An aspartate on a helix of the target, a fungal kinesin light chain or possibly one domain of it, sat in the middle of an acidic binding site. The binder was an antibody Fv, numbered here sequentially along each chain. Nothing below was tested at the bench; the structures and outcomes were all predictions from a model.

Target sequence: MANLALTYWNQGRWKKAEELGVQVLKLRKQVLGPEHPSTLASMANLAFTWKGQGKVKNALALIKQCAELRRNLLGPDHPDTISSSDTLSDWETAVDSVNGCGHVI

Starting design: VH: DVKLQESGGGLVQPGGSLKLSCAASGFTFRSKSMSWVRQTPEKRLEWVAYIRAASGETYYPDTVKGRFTISRDNAKNTLYLQMNSLKEDTAMYYCARINPNSPNGNAMDVWGAGTTVTVSS VL: DIQMTQSPSSLSASLGGKVTITCKASQDVSKYLAWYQHKPGKGPRLLIHYASTLQPGIPSRFSGSGSGRDYSFSISNLEPEDIATYYCLQNYKGRTFGGGTKLEIK

Computed backbone of the complex, before any changes:
Amino acid sequence: MANLALTYWNQGRWKKAEELGVQVLKLRKQVLGPEHPSTLASMANLAFTWKGQGKVKNALALIKQCAELRRNLLGPDHPDTISSSDTLSDWETAVDSVNGCGHVI
Amino acid sequence: DVKLQESGGGLVQPGGSLKLSCAASGFTFRSKSMSWVRQTPEKRLEWVAYIRAASGETYYPDTVKGRFTISRDNAKNTLYLQMNSLKEDTAMYYCARINPNSPNGNAMDVWGAGTTVTVSS
Amino acid sequence: DIQMTQSPSSLSASLGGKVTITCKASQDVSKYLAWYQHKPGKGPRLLIHYASTLQPGIPSRFSGSGSGRDYSFSISNLEPEDIATYYCLQNYKGRTFGGGTKLEIK
Repeated sequence: MANLALTYWNQGRWKKAEELGVQVLKLRKQVLGPEHPSTLASMANLAFTWKGQGKVKNALALIKQCAELRRNLLGPDHPDTISSSDTLSDWETAVDSVNGCGHVI
Repeated sequence: DVKLQESGGGLVQPGGSLKLSCAASGFTFRSKSMSWVRQTPEKRLEWVAYIRAASGETYYPDTVKGRFTISRDNAKNTLYLQMNSLKEDTAMYYCARINPNSPNGNAMDVWGAGTTVTVSS
Repeated sequence: DIQMTQSPSSLSASLGGKVTITCKASQDVSKYLAWYQHKPGKGPRLLIHYASTLQPGIPSRFSGSGSGRDYSFSISNLEPEDIATYYCLQNYKGRTFGGGTKLEIK
């Protein structure tokens, strides 16, 4: 299920990726817990799906939460922490550039 | 066009110092973690420094810790490597970008062509 | 420190053929394993990250697989442009390259 959602994401099929990503995240929260590494991976995947759909506020909020949890649980040099934290930095910078003379939407 | 260009290599005596630069263009430099990697004369690749985008935290292997310092100037889109107390450090030095453009992305995806450092008496 | 054992150190193969290169880590690297192509005079080129994810613009004849400590990289339908040295990299804990594999086409 999670791998199929990532495949859809790589193909740009955002709606199908979102449908599977939400299901996987819900199931992993229930079965593994909200802070389990696999649950956090599902958060990151869904954030990328929302980013691809243009749901930028939702994507930023979710990747920020994921990055903070990963830093606290895995430490700052863990590859998962680096991936999420650098993603957040990249996405925040892109939002600032689009609205460089005005307000962030 | 994403591009990285190293400079500042050259011949230096043992115990000497040298500062490398890496000019970045074609992407938002301040949002990317960056790294230095070297290739020895034996053709082995060795990571030598890494700097985080957001926090500015730096990391080094034991072989260069205390002698090398990675730094960045985000206003100039430039990465630096200060190398001190040079000894067995002859190599081609590359700068590389770390790009998180997928959920598991943290690989060095763009590299420069390198600059040569030769430590010789 | 995580050690990476890359095999073989050199390879010779025919055009149109298939080659496989392996990397074994001294401990579990959880798919944080990348494959690079390196040609003289150029910087390394990222082919595959996260064990099996092909970089955009890289031909599908390149592939990677593996988990835990054991990883494989294959090139099918070899072309003359594939003459290069190939390296694995783990970035799970620190960053450690394999020793490299020099590929020649006979």

That aspartate, target Asp86, began with a hydrogen bond to heavy-chain Ser33 and a salt bridge to heavy-chain Arg52. Nearby, CDR-H1 lay over target Asp90 and Thr93, CDR-H3 reached target Ser83, Asn45 and Phe48, and the antibody's light chain covered target Pro79 and Asp80. Each mutant was built on the best design so far, called the template.

The first mutant changed heavy-chain lysine 32 to threonine, which decreased the binder's predicted affinity. In CDR-H1, Lys32 had formed a salt bridge with target Asp90. The mutant could not be placed reliably, but a short, neutral threonine could not have kept that charge pair, which was the likely cost.

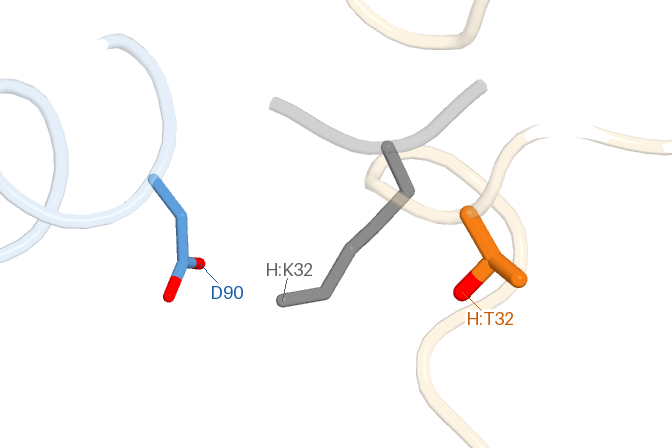
Heavy-chain lysine 32 to threonine beside target Asp90, with the old side chain in gray, the new one in orange and the target in blue. Dashes in these pictures mark polar contacts in a single prediction; the text counts only contacts that most of the models share.

Relative to the template, heavy-chain asparagine 101 to aspartate with light-chain tyrosine 32 to leucine was predicted to strongly disfavor complex formation. Asn101 in CDR-H3 had only grazed target Trp9 and Phe48, while Tyr32 in CDR-L1 had rested on target Pro79 and hydrogen-bonded to Asp80. No dependable structure emerged. Losing the hydroxyl or bringing another acid toward an acidic site could each have contributed.

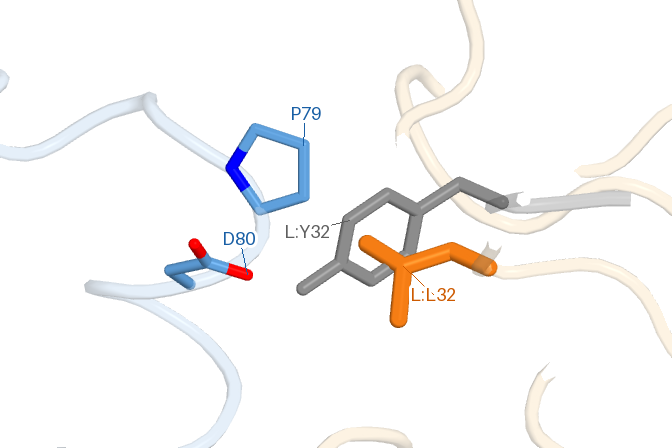
Light-chain tyrosine 32 to leucine, with target Pro79 and Asp80.

Next to the template, the heavy-chain glycine 105 to leucine mutant was expected to bind worse. This CDR-H3 glycine had used its backbone to hydrogen-bond to target Ser83. The mutant's placement was uncertain, so I could only infer that a branched side chain hindered that close approach or changed the bend of the loop.

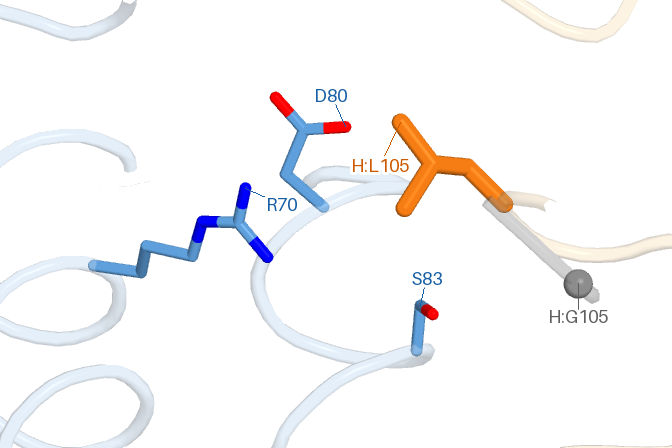
Heavy-chain glycine 105 to leucine, with target Arg70, Asp80 and Ser83.

My read on heavy-chain threonine 28 to leucine plus heavy-chain alanine 53 to tyrosine was a large loss in predicted affinity. Thr28 in CDR-H1 had leaned on target Thr93, and Ala53 in CDR-H2 had just reached target Asp86 and Ser89. A ring might have been too bulky so near the helix, but with paired edits and no trustworthy structure, the cause stayed open.

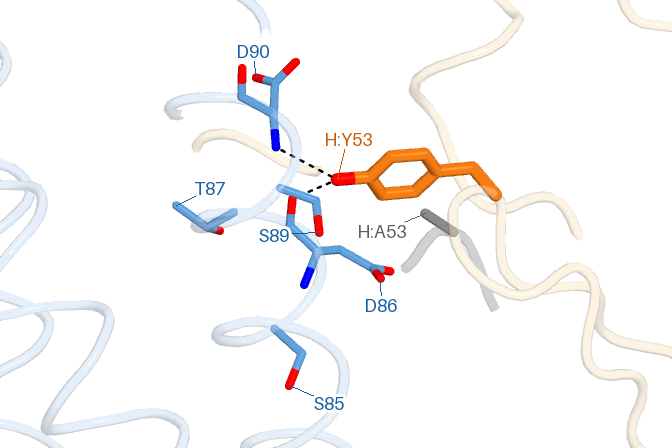
Heavy-chain alanine 53 to tyrosine, with target Asp86, Ser89 and their neighbors.

On its own, the light-chain tyrosine 32 to threonine edit lowered the computed affinity. Where tyrosine had covered target Pro79 and hydrogen-bonded to Asp80, threonine merely brushed the proline. It still offered a hydroxyl but apparently lacked the ring's reach and flat surface, an explanation that also suited the earlier leucine.

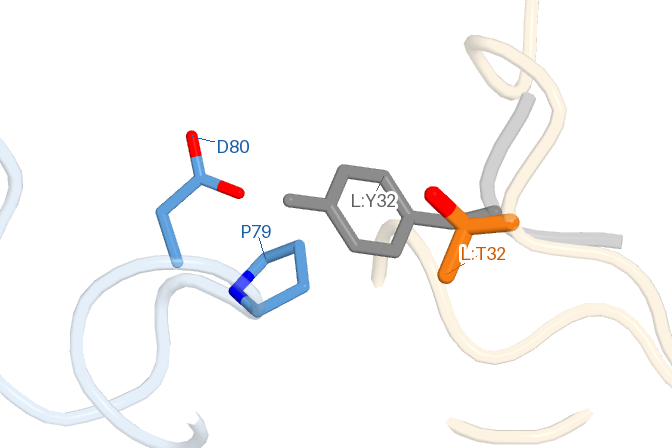
Light-chain tyrosine 32 to threonine, with target Pro79 and Asp80.

Relative to the template, heavy-chain serine 31 to alanine with heavy-chain tyrosine 59 to phenylalanine seemed to leave modelled complex formation about the same. Each edit removed a hydroxyl. In CDR-H1, Ala31 gave up the hydrogen bond to target Asp90 but stayed against Thr93; in CDR-H2, Phe59 kept its contact with target Asp77 and added Pro76. Either both hydroxyls were dispensable or the effects cancelled. The starting design remained the template.

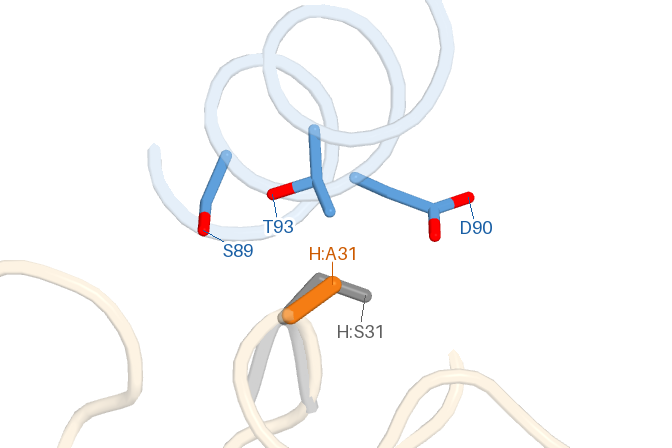
Heavy-chain serine 31 to alanine, with target Ser89, Asp90 and Thr93.

Next to the template, the heavy-chain asparagine 104 to arginine mutant was predicted to bind better. The CDR-H3 asparagine had hardly met target Ser83, whereas arginine lay against target Ala41 and Asp80. Its length and positive charge plausibly suited this acidic neighborhood, although no salt bridge appeared. Among other shifts, the backbones of heavy-chain Ser33 and Pro103 gained hydrogen bonds to target Asp86 and Arg70, respectively, and that proline left target Trp9. This mutant became the template.

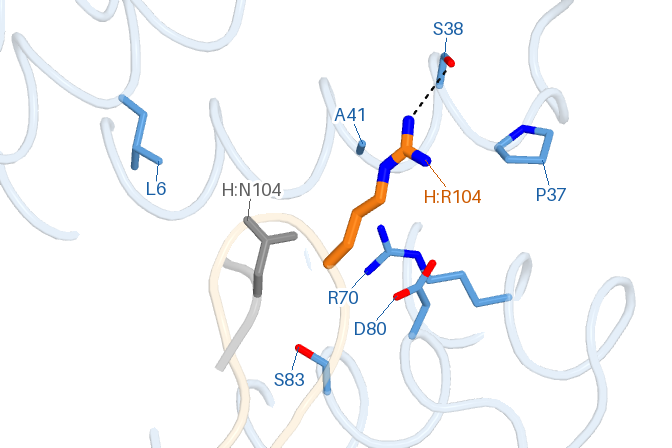
Heavy-chain asparagine 104 to arginine, with target residues including Ala41, Asp80 and Ser83.

I read light-chain asparagine 91 to aspartate as a large loss in expected affinity. This CDR-L3 position only skimmed target Pro79, before and after. Contacts shifted elsewhere: heavy-chain Glu57 lost its salt bridge to target Arg71, while heavy-chain Tyr59 gained a hydrogen bond to target Asp77. The local contacts did not explain the drop, though longer-range repulsion from the target's aspartates was possible.

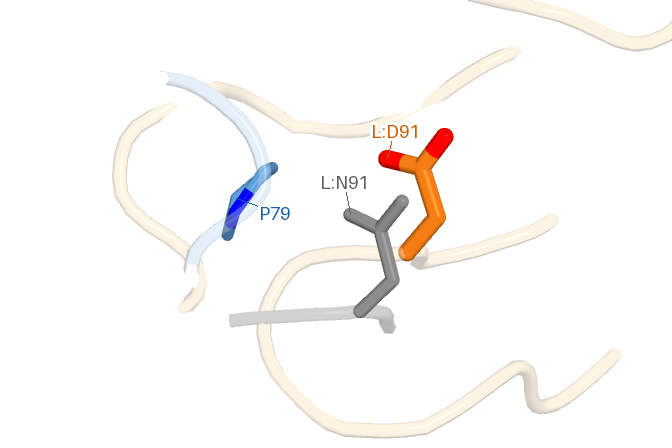
Light-chain asparagine 91 to aspartate, with target Pro79.

Within the binder, heavy-chain serine 31 to phenylalanine combined with heavy-chain arginine 104 to isoleucine sharply decreased predicted affinity. Phe31 lay against target Ser89 and Thr93 but lacked serine's hydrogen bond to Asp90. Ile104 kept target Ala41 and lost Asp80. Both edits replaced a polar partner of an aspartate with a hydrophobic group, so either might have been responsible.

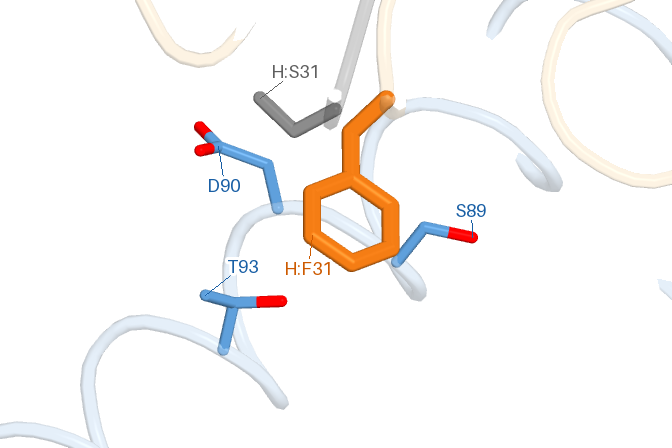
Heavy-chain serine 31 to phenylalanine, with target Ser89, Asp90 and Thr93.

Relative to the template, heavy-chain serine 31 to glycine with heavy-chain proline 103 to serine seemed to favor complex formation in the model. Gly31 surrendered the hydrogen bond to target Asp90 and made only glancing contact with the helix. Ser103 retained proline's contact with target Ala41 and its backbone hydrogen bond to Arg70, but no longer pressed on Asn45. Elsewhere, heavy-chain Arg52 lost both an unfavorable approach to target Arg71 and a hydrogen bond to target Ser85. More flexible loops may have settled better, though neither edit could be credited alone. Both were carried forward.

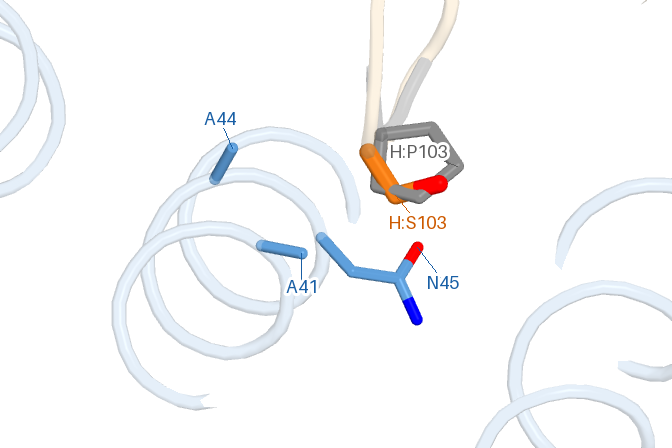
Heavy-chain proline 103 to serine, with target Ala41, Ala44 and Asn45.

Beside this new template, the heavy-chain serine 33 to asparagine mutant was predicted to bind far worse. Both CDR-H1 residues hydrogen-bonded to target Asp86, and heavy-chain Arg30 even gained a bond to the backbone of target Thr93. The contacts gave no explanation; perhaps the larger amide fitted poorly in a space suited to a hydroxyl.

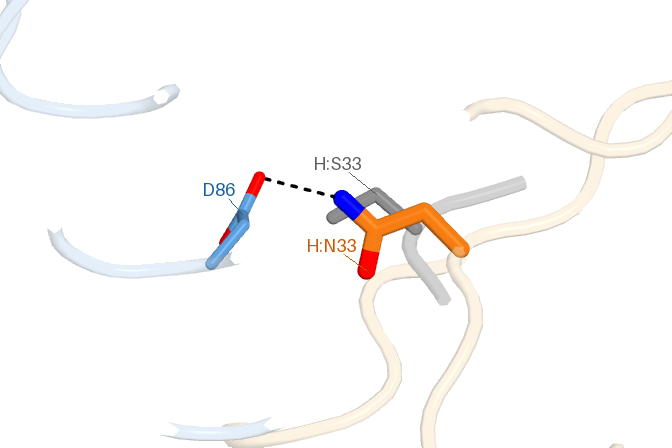
Heavy-chain serine 33 to asparagine, with target Asp86.

My read on heavy-chain glycine 31 to arginine with heavy-chain asparagine 101 to glutamine was a steep loss in computed affinity. Both positions had been only lightly engaged. Now Arg31 met target Thr93 and formed a salt bridge with Asp90, while Gln101 made a backbone hydrogen bond to target Ser83. However, heavy-chain Lys32 lost its own bridge to target Asp90, and heavy-chain Pro100 left target Thr87. The arginine may simply have displaced an existing partner, though its effect was not isolated.

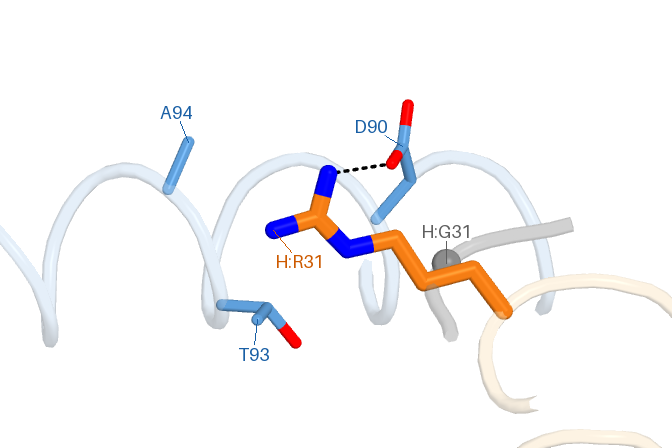
Heavy-chain glycine 31 to arginine, with target Asp90, Thr93 and Ala94.

The light-chain threonine 53 to tyrosine edit decreased the binder's modelled affinity. Neither residue at this CDR-L2 position touched the target consistently. CDR-H3 contacts nevertheless changed: heavy-chain Asn101 replaced Ser102 against target Phe48, and the loop gained backbone hydrogen bonds to target Ser83. Any cost was therefore probably indirect.

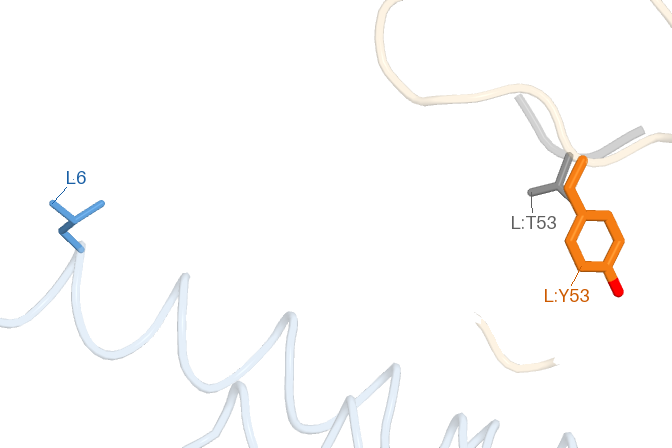
Light-chain threonine 53 to tyrosine, with target Leu6.

Relative to the template, heavy-chain proline 100 to glutamate with heavy-chain asparagine 101 to alanine was expected to greatly disfavor complex formation. Pro100 in CDR-H3 had nestled against target Ser83, Asp86 and Thr87. Glutamate lost the Thr87 contact and put its negative charge close to Asp86, while Ala101 kept only a faint touch on target Phe48. Repulsion was a plausible cause, but the alanine could also have mattered.

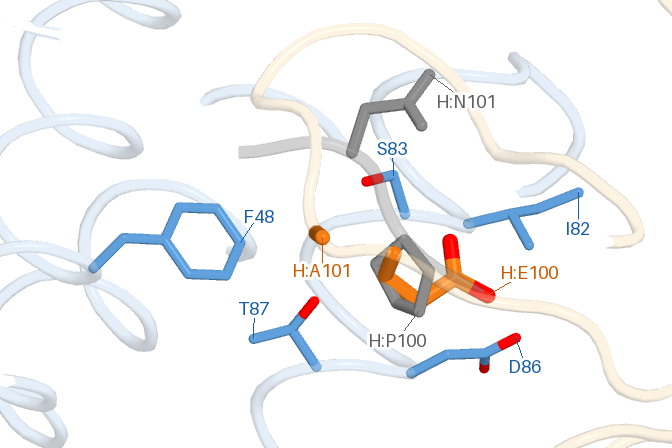
Heavy-chain proline 100 to glutamate and asparagine 101 to alanine, with target Phe48, Ser83, Asp86 and Thr87.

Next to the template, the heavy-chain proline 100 to serine mutant was computed to bind worse. Serine stayed against target Ser83, but exchanged proline's packing with Asp86 and Thr87 for a backbone hydrogen bond to the latter. Since even a neutral replacement fell short, the ring's shape or rigidity probably helped in its own right.

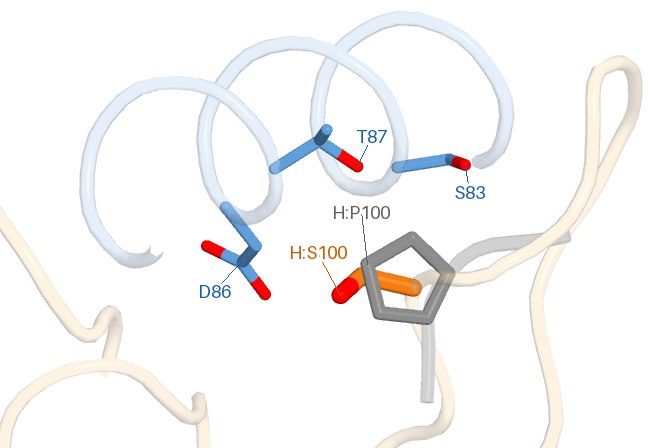
Heavy-chain proline 100 to serine, with target Ser83, Asp86 and Thr87.

For heavy-chain serine 102 to tyrosine, my read was probably no real difference in predicted affinity. Ser102 had touched target Phe48 and paired backbone to backbone with Asn45; tyrosine instead made a backbone hydrogen bond to target Ser83. Its CDR-H3 neighbors gained hydrogen bonds to target Ser83 and Thr87, while heavy-chain Ser33 lost its bond to target Asp86. Gains and losses appeared to balance, and the template kept serine.

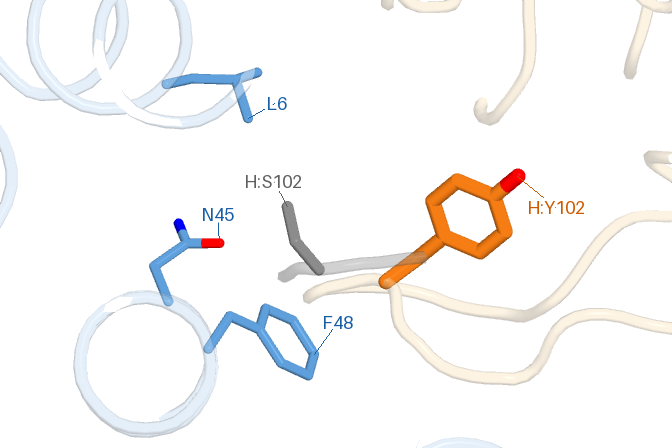
Heavy-chain serine 102 to tyrosine, with target Leu6, Asn45 and Phe48.

Within the binder, the heavy-chain threonine 28 to histidine edit increased predicted affinity. Threonine had rested on target Thr93 alone. Histidine kept that contact, extended to Ala94 and hydrogen-bonded to Asp90, probably because its polar ring offered both reach and a donor for the carboxylate. Heavy-chain Arg104 also picked up target Pro37, while heavy-chain Arg30 and Ser103 left target Thr93 and Ala41, respectively. The histidine joined the template.

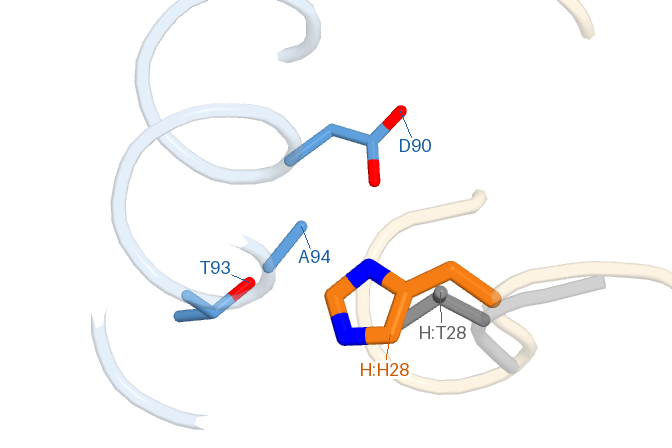
Heavy-chain threonine 28 to histidine, with target Asp90, Thr93 and Ala94.

Relative to that template, heavy-chain glycine 31 to threonine seemed to strongly disfavor modelled complex formation. Where glycine had scarcely met the helix, threonine pressed on target Ser89, Asp90 and Thr93 and hydrogen-bonded to Asp90. But heavy-chain His28 lost its bond to that aspartate and its contact with target Ala94. Heavy-chain Arg52 also lost its salt bridge to target Asp86 and again approached target Arg71. The added contacts apparently came at the expense of better ones.

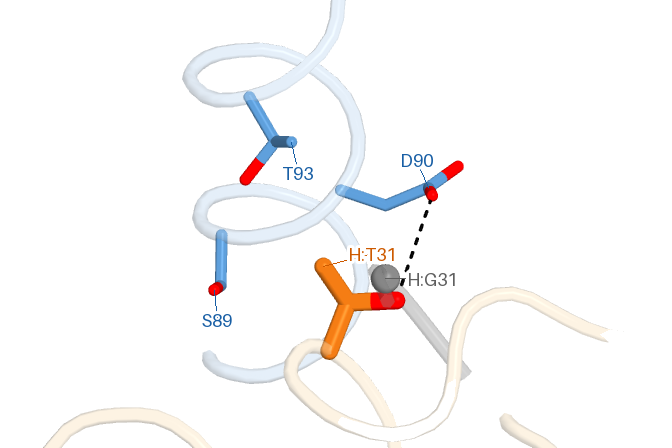
Heavy-chain glycine 31 to threonine, with target Ser89, Asp90 and Thr93.

The best design overall carried four heavy-chain edits: threonine 28 to histidine, serine 31 to glycine, proline 103 to serine and asparagine 104 to arginine. It was predicted to bind far better than the starting design, and its interface was modelled with confidence.

Final design: VH: DVKLQESGGGLVQPGGSLKLSCAASGFHFRGKSMSWVRQTPEKRLEWVAYIRAASGETYYPDTVKGRFTISRDNAKNTLYLQMNSLKEDTAMYYCARINPNSSRGNAMDVWGAGTTVTVSS VL: DIQMTQSPSSLSASLGGKVTITCKASQDVSKYLAWYQHKPGKGPRLLIHYASTLQPGIPSRFSGSGSGRDYSFSISNLEPEDIATYYCLQNYKGRTFGGGTKLEIK

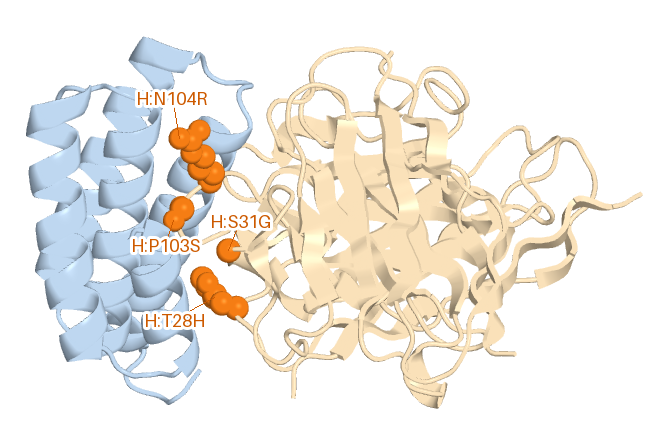
The whole final complex, with the target in pale blue, the binder in pale orange and the side chains that differ from the start as orange spheres.

Overall, the predictions favored positive charges and hydrogen-bond donors facing the target's aspartates: heavy-chain His28 and Lys32 at Asp90, heavy-chain Arg52 and a small Ser33 at Asp86, and a long heavy-chain Arg104 beside Asp80. Light-chain Tyr32 supplied a hydroxyl for that last aspartate and, with light-chain Tyr92, aromatic cover for target Pro79. In CDR-H3, they favored a rigid Pro100 against target Ser83 and Thr87 and an unencumbered Gly105, while Ser102 and Ser103 offered backbone hydrogen bonds to target Asn45 and Arg70. Heavy-chain position 31 fared best when very small, with glycine in the best design.

The predictions disfavored every mutant that added an acid, though only light-chain Asp91 was tested alone. They also argued against enlarging heavy-chain positions 31, 33 and 105 or light-chain position 53, removing the ring of light-chain Tyr32, and adding a contact that cost a neighbor its salt bridge.